Designing a nanobody against a Myxococcales Mov34/MPN/PAD-1 family protein

The surface this nanobody covers on its target, a Mov34/MPN/PAD-1 family protein from Myxococcales, spans two helical stretches and the neighboring loops. It combines an exposed tryptophan, acidic side chains and several arginines. All structures and binding effects here are computed, and none has been tested by experiment.

Target sequence: MEVAEAAVVVDQDDQPTYWHLPKGRTAASIPDSRDLWMVLWSGRERLAGVAHTHPAGVTQPSSTDLVTFEACEDGLGRRLRWWIVTPTEVMLCTHDETDPRGYRCHPDPTPHAWVEPLRRHSWPPKDPPCATHD

Starting nanobody: QVQLVESGGGSVQAGGSLRLSCAASGVISSINSMGWFRQAPGKQREFVAAISMSRGSTYYADSVKGRFTITRDNAKNTMYLQMDSLKPEDTAVYYCNALRQRSLDEVDSYWGQGTQVTVSS

Predicted complex (target, then binder):
Amino acid sequence: MEVAEAAVVVDQDDQPTYWHLPKGRTAASIPDSRDLWMVLWSGRERLAGVAHTHPAGVTQPSSTDLVTFEACEDGLGRRLRWWIVTPTEVMLCTHDETDPRGYRCHPDPTPHAWVEPLRRHSWPPKDPPCATHD
Amino acid sequence: QVQLVESGGGSVQAGGSLRLSCAASGVISSINSMGWFRQAPGKQREFVAAISMSRGSTYYADSVKGRFTITRDNAKNTMYLQMDSLKPEDTAVYYCNALRQRSLDEVDSYWGQGTQVTVSS
Repeated sequence: MEVAEAAVVVDQDDQPTYWHLPKGRTAASIPDSRDLWMVLWSGRERLAGVAHTHPAGVTQPSSTDLVTFEACEDGLGRRLRWWIVTPTEVMLCTHDETDPRGYRCHPDPTPHAWVEPLRRHSWPPKDPPCATHD
Repeated sequence: QVQLVESGGGSVQAGGSLRLSCAASGVISSINSMGWFRQAPGKQREFVAAISMSRGSTYYADSVKGRFTITRDNAKNTMYLQMDSLKPEDTAVYYCNALRQRSLDEVDSYWGQGTQVTVSS
């Protein structure tokens, strides 16, 4: 079973409102999608941000991520929270003009209820032969 | 602090065209984006089209793409929605919307009073 990036839209009450799992997603990318854009536009007043996974464990945004963050924020006219979720870490990225990349990222210790469900969409339980705990 | 006034609504037969206007006044230099939403009787308000105030990029709902065109005139502080090839399902009250974000958690949203568009078959 191959792992793939997954994303979820999060509102101001920290609730997941839309799970973005399009066909063609890979461990390194989620294809551009008009469905995601329409969801963001429809909910932009109550939008808090978007979380996506990095299956390989990289805690920093890729160059593609940074382009996406900027394009979304420009299009929506909103600065958002961008979470990066690895197997073990949750990072919160926000726009910061003083950072050379335009975004500054820090660990987010908040126990978001959507983190584990998001991880399951990215790391499906597989090779069950070894570990059977819960 | 921001007032939005829509105009240009009316009745038209299917296949016709209308042009909506949204004039903005007040503290408009801080507006980040503007757009159009619509609400048909008994339905939820839905996104129609929007324009980025910084780059001029435009975005459309799938249901109107290719038929509607959003533009802006910065000199007049006015946004327009050209609606061509109108269908009865486009019948709705159309609302102009503008957003101003003061912080990640503080978003001001401004709505016009709405303008009725009626498309008869």

Residues are numbered sequentially along each chain, without an antibody numbering scheme. At the start, the binder's framework and CDR2 cover target Trp41, CDR2 also meets Asp74, and CDR3 runs past Arg44, Glu45 and the stretch from Arg78 to Arg81. Each variant is made from, and compared with, the best design so far, called the incumbent.

1. Is Leu104Asp predicted to increase binding, decrease it or leave it unchanged? It decreases it sharply. Leu104, in CDR3, rests against target Arg79, Leu80, Arg81 and Thr94, whereas the variant has no reliable modeled position on the target. Aspartate might seem suited to the arginines, but their side chains also have long nonpolar stems, which a leucine probably covers better. The starting design stays.

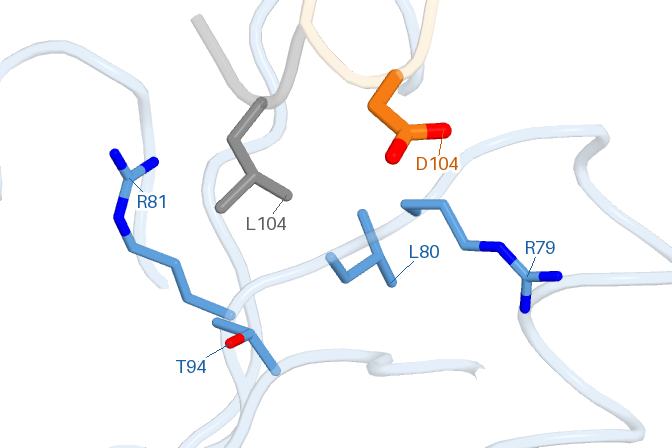
Leu104Asp laid onto the earlier pose beside target Arg79, Leu80, Arg81 and Thr94, with the old side chain gray, the new one orange and target residues blue. Only one of the repeated predictions is pictured each time, with dashes for its possible hydrogen bonds; the discussion ignores those that don't recur across predictions.

2. If Ser109Ala went into the binder, would the modeled complex be more or less stable? Much less stable. Ser109, in CDR3, touches target Glu45 and hydrogen-bonds to it. Alanine lacks the hydroxyl, and the variant cannot be placed with confidence, suggesting that this site favors a polar group. The edit is dropped.

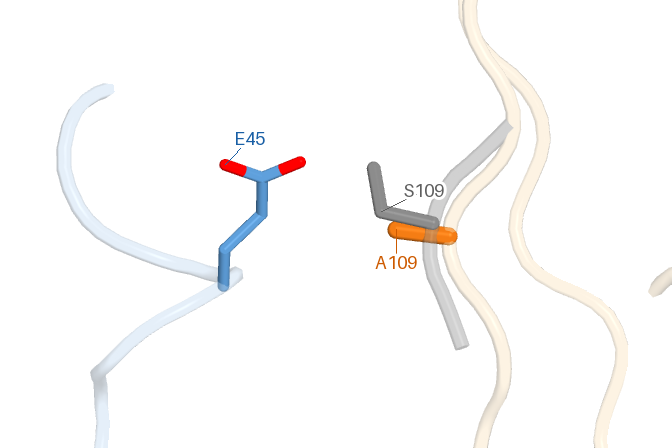
Ser109Ala superimposed on the earlier pose, next to target Glu45.

3. Does predicted binding rise after Arg55Ser and Ser109Asp together? Yes, it rises. In CDR2, Ser55 replaces the arginine's packing and salt bridge to target Asp74 with a hydrogen bond. Asp109 still touches Glu45 but trades a hydrogen bond for the proximity of two negative charges. Elsewhere, the backbone of binder Leu104 gains a hydrogen bond to Arg78, and binder Tyr59 loses contact with Trp41. These contacts do not readily explain the gain, and neither edit can be credited alone. Both enter the new incumbent.

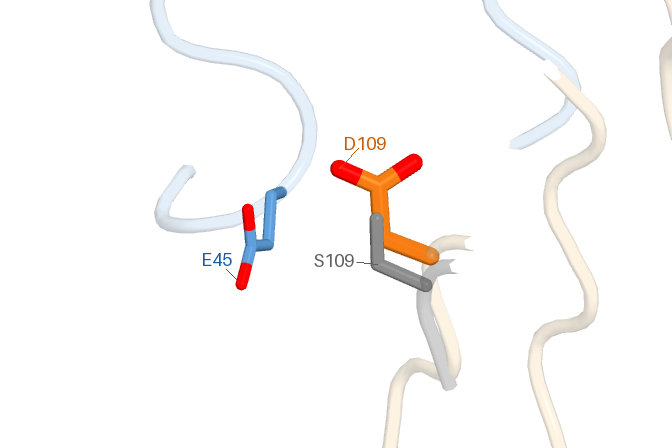
Ser109Asp beside target Glu45.

4. Do Leu104Gln and Asp109Glu weaken or strengthen modeled binding? They weaken it greatly, and no dependable pose emerges. Glutamine puts a polar amide where leucine lies against target Arg79, Leu80 and Arg81, while glutamate lengthens an acid already close to Glu45. Either could be responsible, and neither is kept.

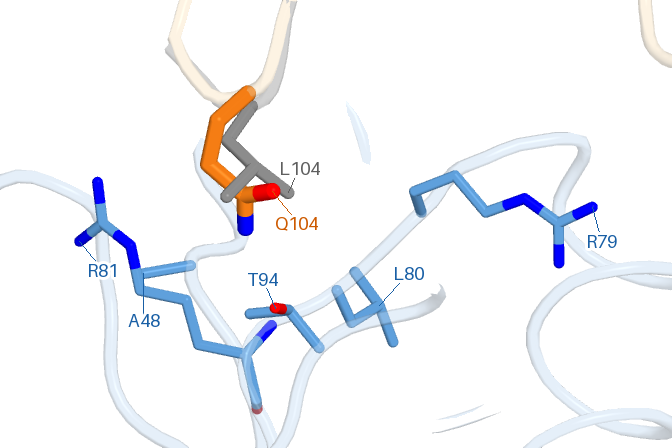
Leu104Gln among target Ala48, Arg79, Leu80, Arg81 and Thr94.

5. Is Leu99Met expected to be a gain-of-affinity substitution? No, predicted affinity falls steeply. Leu99, in CDR3, sits against target Arg44 and Arg78, but with methionine the binder's placement becomes uncertain. Both side chains are nonpolar, so the flexible, unbranched methionine may simply offer a poorer shape. The incumbent holds.

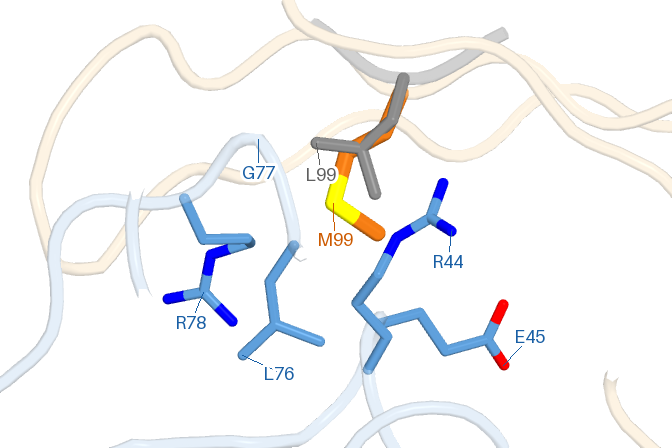
Leu99Met near target Arg44, Glu45, Leu76, Gly77 and Arg78.

6. How should the predicted effect of Leu99Phe on binding be classified? As an increase. Phenylalanine keeps the contacts with target Arg44 and Arg78 and also reaches Gly77. A rigid, flat ring plausibly fits well against arginines and a backbone left exposed by glycine. Binder Asp109 also gains a salt bridge to Arg44, although the binder loses hydrogen bonds from Ser33 to Arg44 and from Ser54 to Asp74, along with Val107's contact with Arg78. Phe99 joins the incumbent.

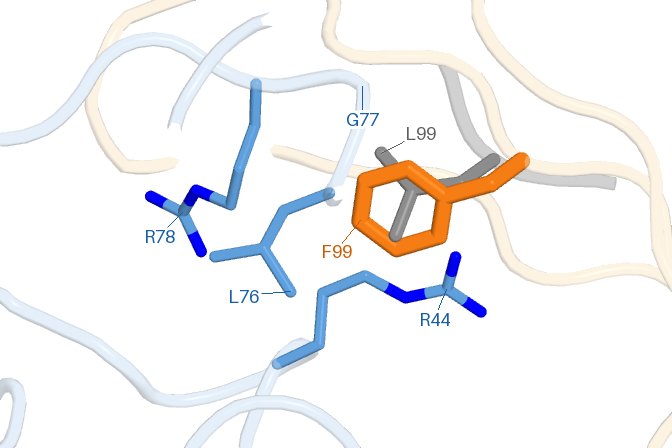
Leu99Phe with target Arg44, Leu76, Gly77 and Arg78.

7. With Phe99Tyr and Asp105Tyr, would the computed complex be more or less stable? Far less stable, with no trustworthy pose. The first edit adds a hydroxyl to the ring lying against target Arg44, Gly77 and Arg78. The second removes the CDR3 acid that forms a salt bridge with Arg81, at a position whose backbone hydrogen-bonds to Gln12. Either change could do harm, and both are discarded.

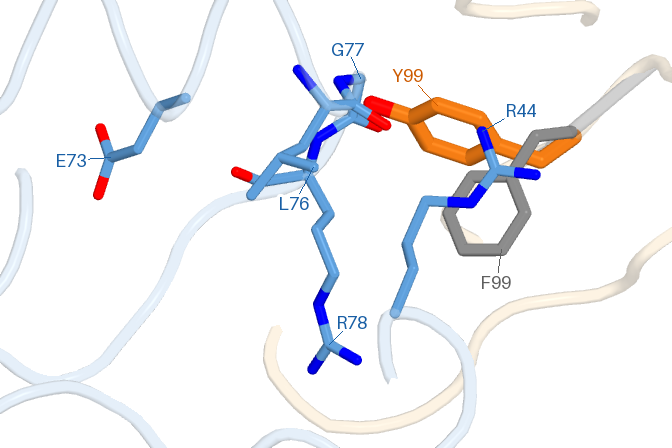
Phe99Tyr laid onto the earlier pose near target Arg44, Glu73, Leu76, Gly77 and Arg78.

8. Does modeled binding rise after Tyr59Asn? No, it falls a long way. In the incumbent, this CDR2 tyrosine hydrogen-bonds to target Asp74 and lies against Asp74 and Gly75. Asparagine can form hydrogen bonds too, but probably lacks the reach and broad surface to do both jobs. The variant finds no convincing pose, and Tyr59 stays.

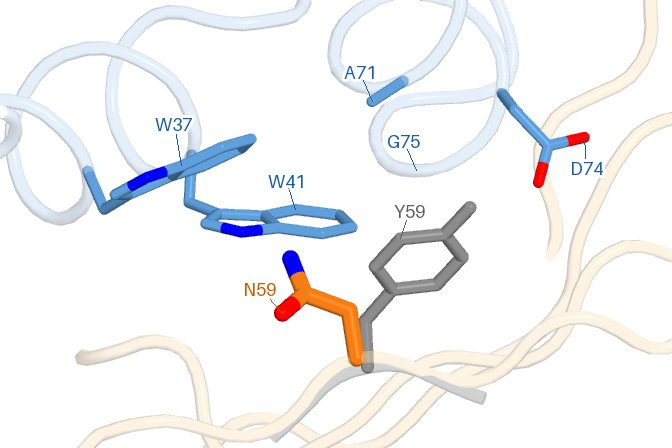
Tyr59Asn superimposed on the earlier pose, with target Trp37, Trp41, Ala71, Asp74 and Gly75.

9. Are Ser33His and Phe99Glu predicted to weaken or strengthen binding? They weaken it severely, leaving the binding position unresolved. Ser33, in CDR1, only grazes target Arg44, Gly75, Leu76 and Gly77, and the larger histidine could crowd them. Glu99 offers a charge complementary to Arg44 and Arg78 but gives up the ring's packing. The effects cannot be separated, and the incumbent stands.

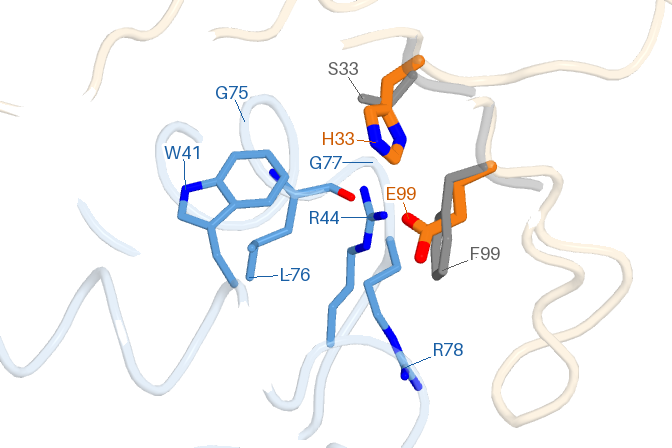
Ser33His and Phe99Glu laid onto the earlier pose among target Trp41, Arg44, Gly75, Leu76, Gly77 and Arg78.

10. Is Asp109Glu on its own a predicted gain in affinity? No, it is a large predicted loss. Asp109 forms a salt bridge with target Arg44 while sitting near Glu45, and the glutamate variant has no reliable pose. One extra methylene may misplace the charge between an attractive neighbor and a repulsive one. Taken with the serine and alanine results, this suggests a need for a short polar side chain. Asp109 remains.

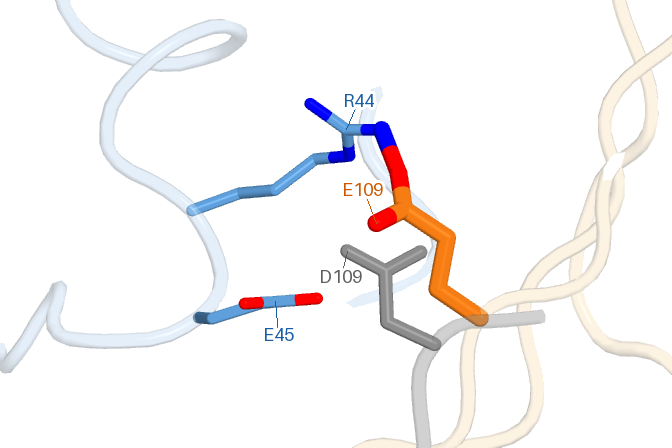
Asp109Glu beside target Arg44 and Glu45.

11. Does Leu104Phe increase predicted binding, decrease it or leave it unchanged? It leaves it about unchanged. Phenylalanine preserves the backbone hydrogen bond to target Arg78 and the packing against Arg79, Leu80 and Arg81, and it adds a contact with Thr94. The site appears to accept a larger hydrophobic group without rewarding it, so the incumbent keeps leucine.

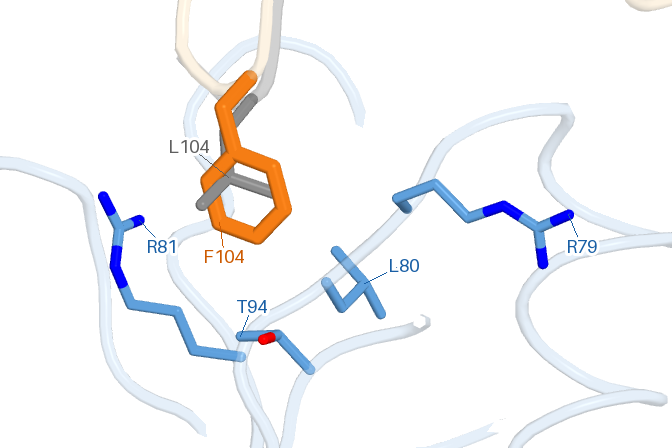
Leu104Phe against target Arg79, Leu80, Arg81 and Thr94.

12. If Ser54Arg went into the binder, would the modeled complex be more or less stable? More stable. Ser54, in CDR2, makes only marginal contact with target Asp74. Arginine lies against that residue and forms salt bridges with both Asp74 and Glu70. Reaching two acids on the helix apparently outweighs the nearby positive charge of target Arg79. This variant becomes the incumbent.

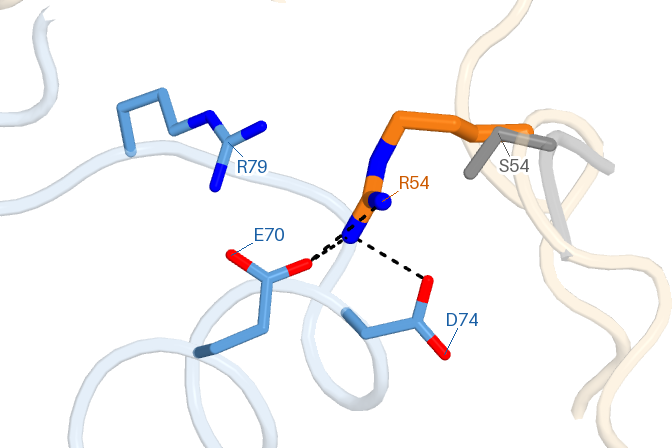
Ser54Arg with target Glu70, Asp74 and Arg79.

13. Does computed binding rise after Asn97Gln and Leu104Val? No, it drops sharply, and the pose is uncertain. Asn97, at the base of CDR3, hydrogen-bonds to target Arg44, and glutamine's extra length may misalign the amide. Valine is hydrophobic but may be too short to cover Arg79, Leu80 and Arg81 as leucine does. Neither explanation is isolated, and neither edit is kept.

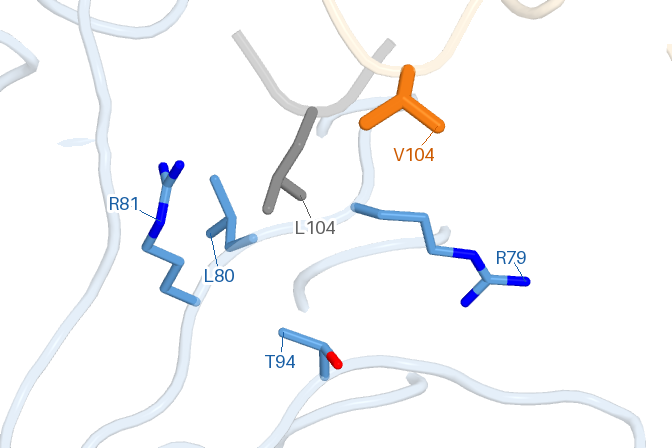
Leu104Val placed on the earlier pose beside target Arg79, Leu80, Arg81 and Thr94.

14. Do Phe99Gln and Asp105Leu weaken or strengthen predicted binding? They weaken it greatly. Glutamine removes the ring lying against target Arg44, Gly77 and Arg78, while leucine cannot maintain the salt bridge to Arg81. With no credible pose for the variant, either loss or both could be the cause. The incumbent is retained.

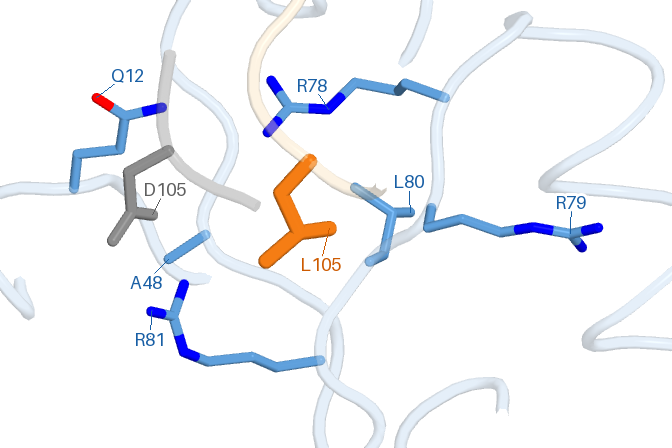
Asp105Leu laid onto the earlier pose near target Gln12, Ala48, Arg78, Arg79, Leu80 and Arg81.

15. Are Phe99Tyr and Leu104Phe together expected to improve affinity? No, predicted affinity is much lower. Tyr99 keeps the contacts with target Arg44, Gly77 and Arg78 and adds a hydrogen bond to the Arg44 backbone. Phe104 keeps leucine's contacts and reaches Thr94, while binder Val107 regains contact with Arg78. These contacts do not account for the loss. Because Leu104Phe alone was neutral in an earlier incumbent, suspicion falls on tyrosine, though the combination could be at fault. Both edits are dropped.

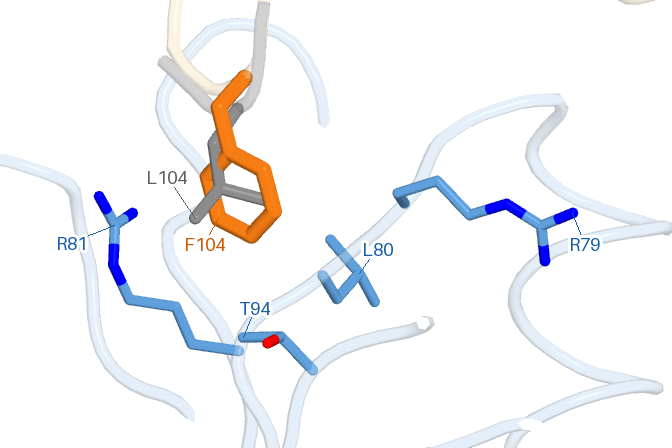
Leu104Phe beside target Arg79, Leu80, Arg81 and Thr94.

The best design overall is variant 12, which carries Ser54Arg, Arg55Ser, Leu99Phe and Ser109Asp. Its interface is modeled with confidence, and it is predicted to bind far better than the starting nanobody.

Final sequence: QVQLVESGGGSVQAGGSLRLSCAASGVISSINSMGWFRQAPGKQREFVAAISMRSGSTYYADSVKGRFTITRDNAKNTMYLQMDSLKPEDTAVYYCNAFRQRSLDEVDDYWGQGTQVTVSS

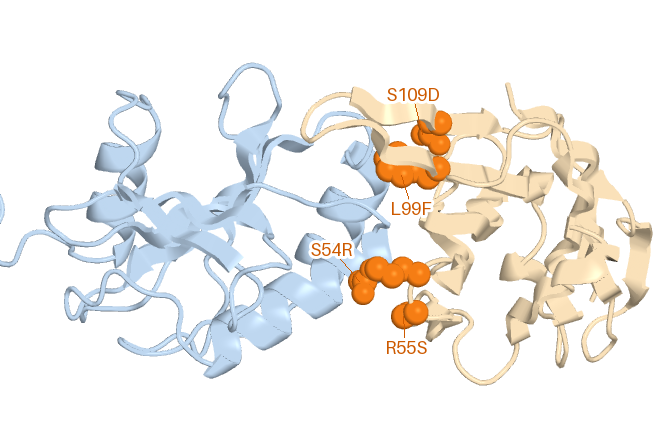
The whole final complex, with the target pale blue, the binder pale orange and side chains that differ from the start as orange spheres.

The predictions favor a binder that meets this target's charges precisely and covers the surfaces between them. In CDR2, they favor a long, positive Arg54 reaching target Glu70 and Asp74, and an aromatic Tyr59 against Asp74 and Gly75. Binder Ser52 and Ser55 add hydrogen bonds to Asp74. Binder Phe37, Phe47 and Ala50 provide nonpolar cover for target Trp41, although no variant probes them.

In CDR3, the models prefer phenylalanine at 99 against target Arg44, Gly77 and Arg78, and leucine or phenylalanine at 104 against Arg79, Leu80 and Arg81. Position 109 suits a short polar residue, with aspartate pairing with Arg44 in the best design. Binder Asn97 and Asp105, which meet Arg44 and Arg81 respectively, seem worth keeping, though they were changed only in pairs of edits.

The clearest substitutions to avoid, by these predictions, are asparagine at 59, methionine at 99, aspartate at 104, and alanine or glutamate at 109. Histidine at 33, tyrosine, glutamate or glutamine at 99, and glutamine or valine at 104 are also suspect, on the weaker evidence of paired edits.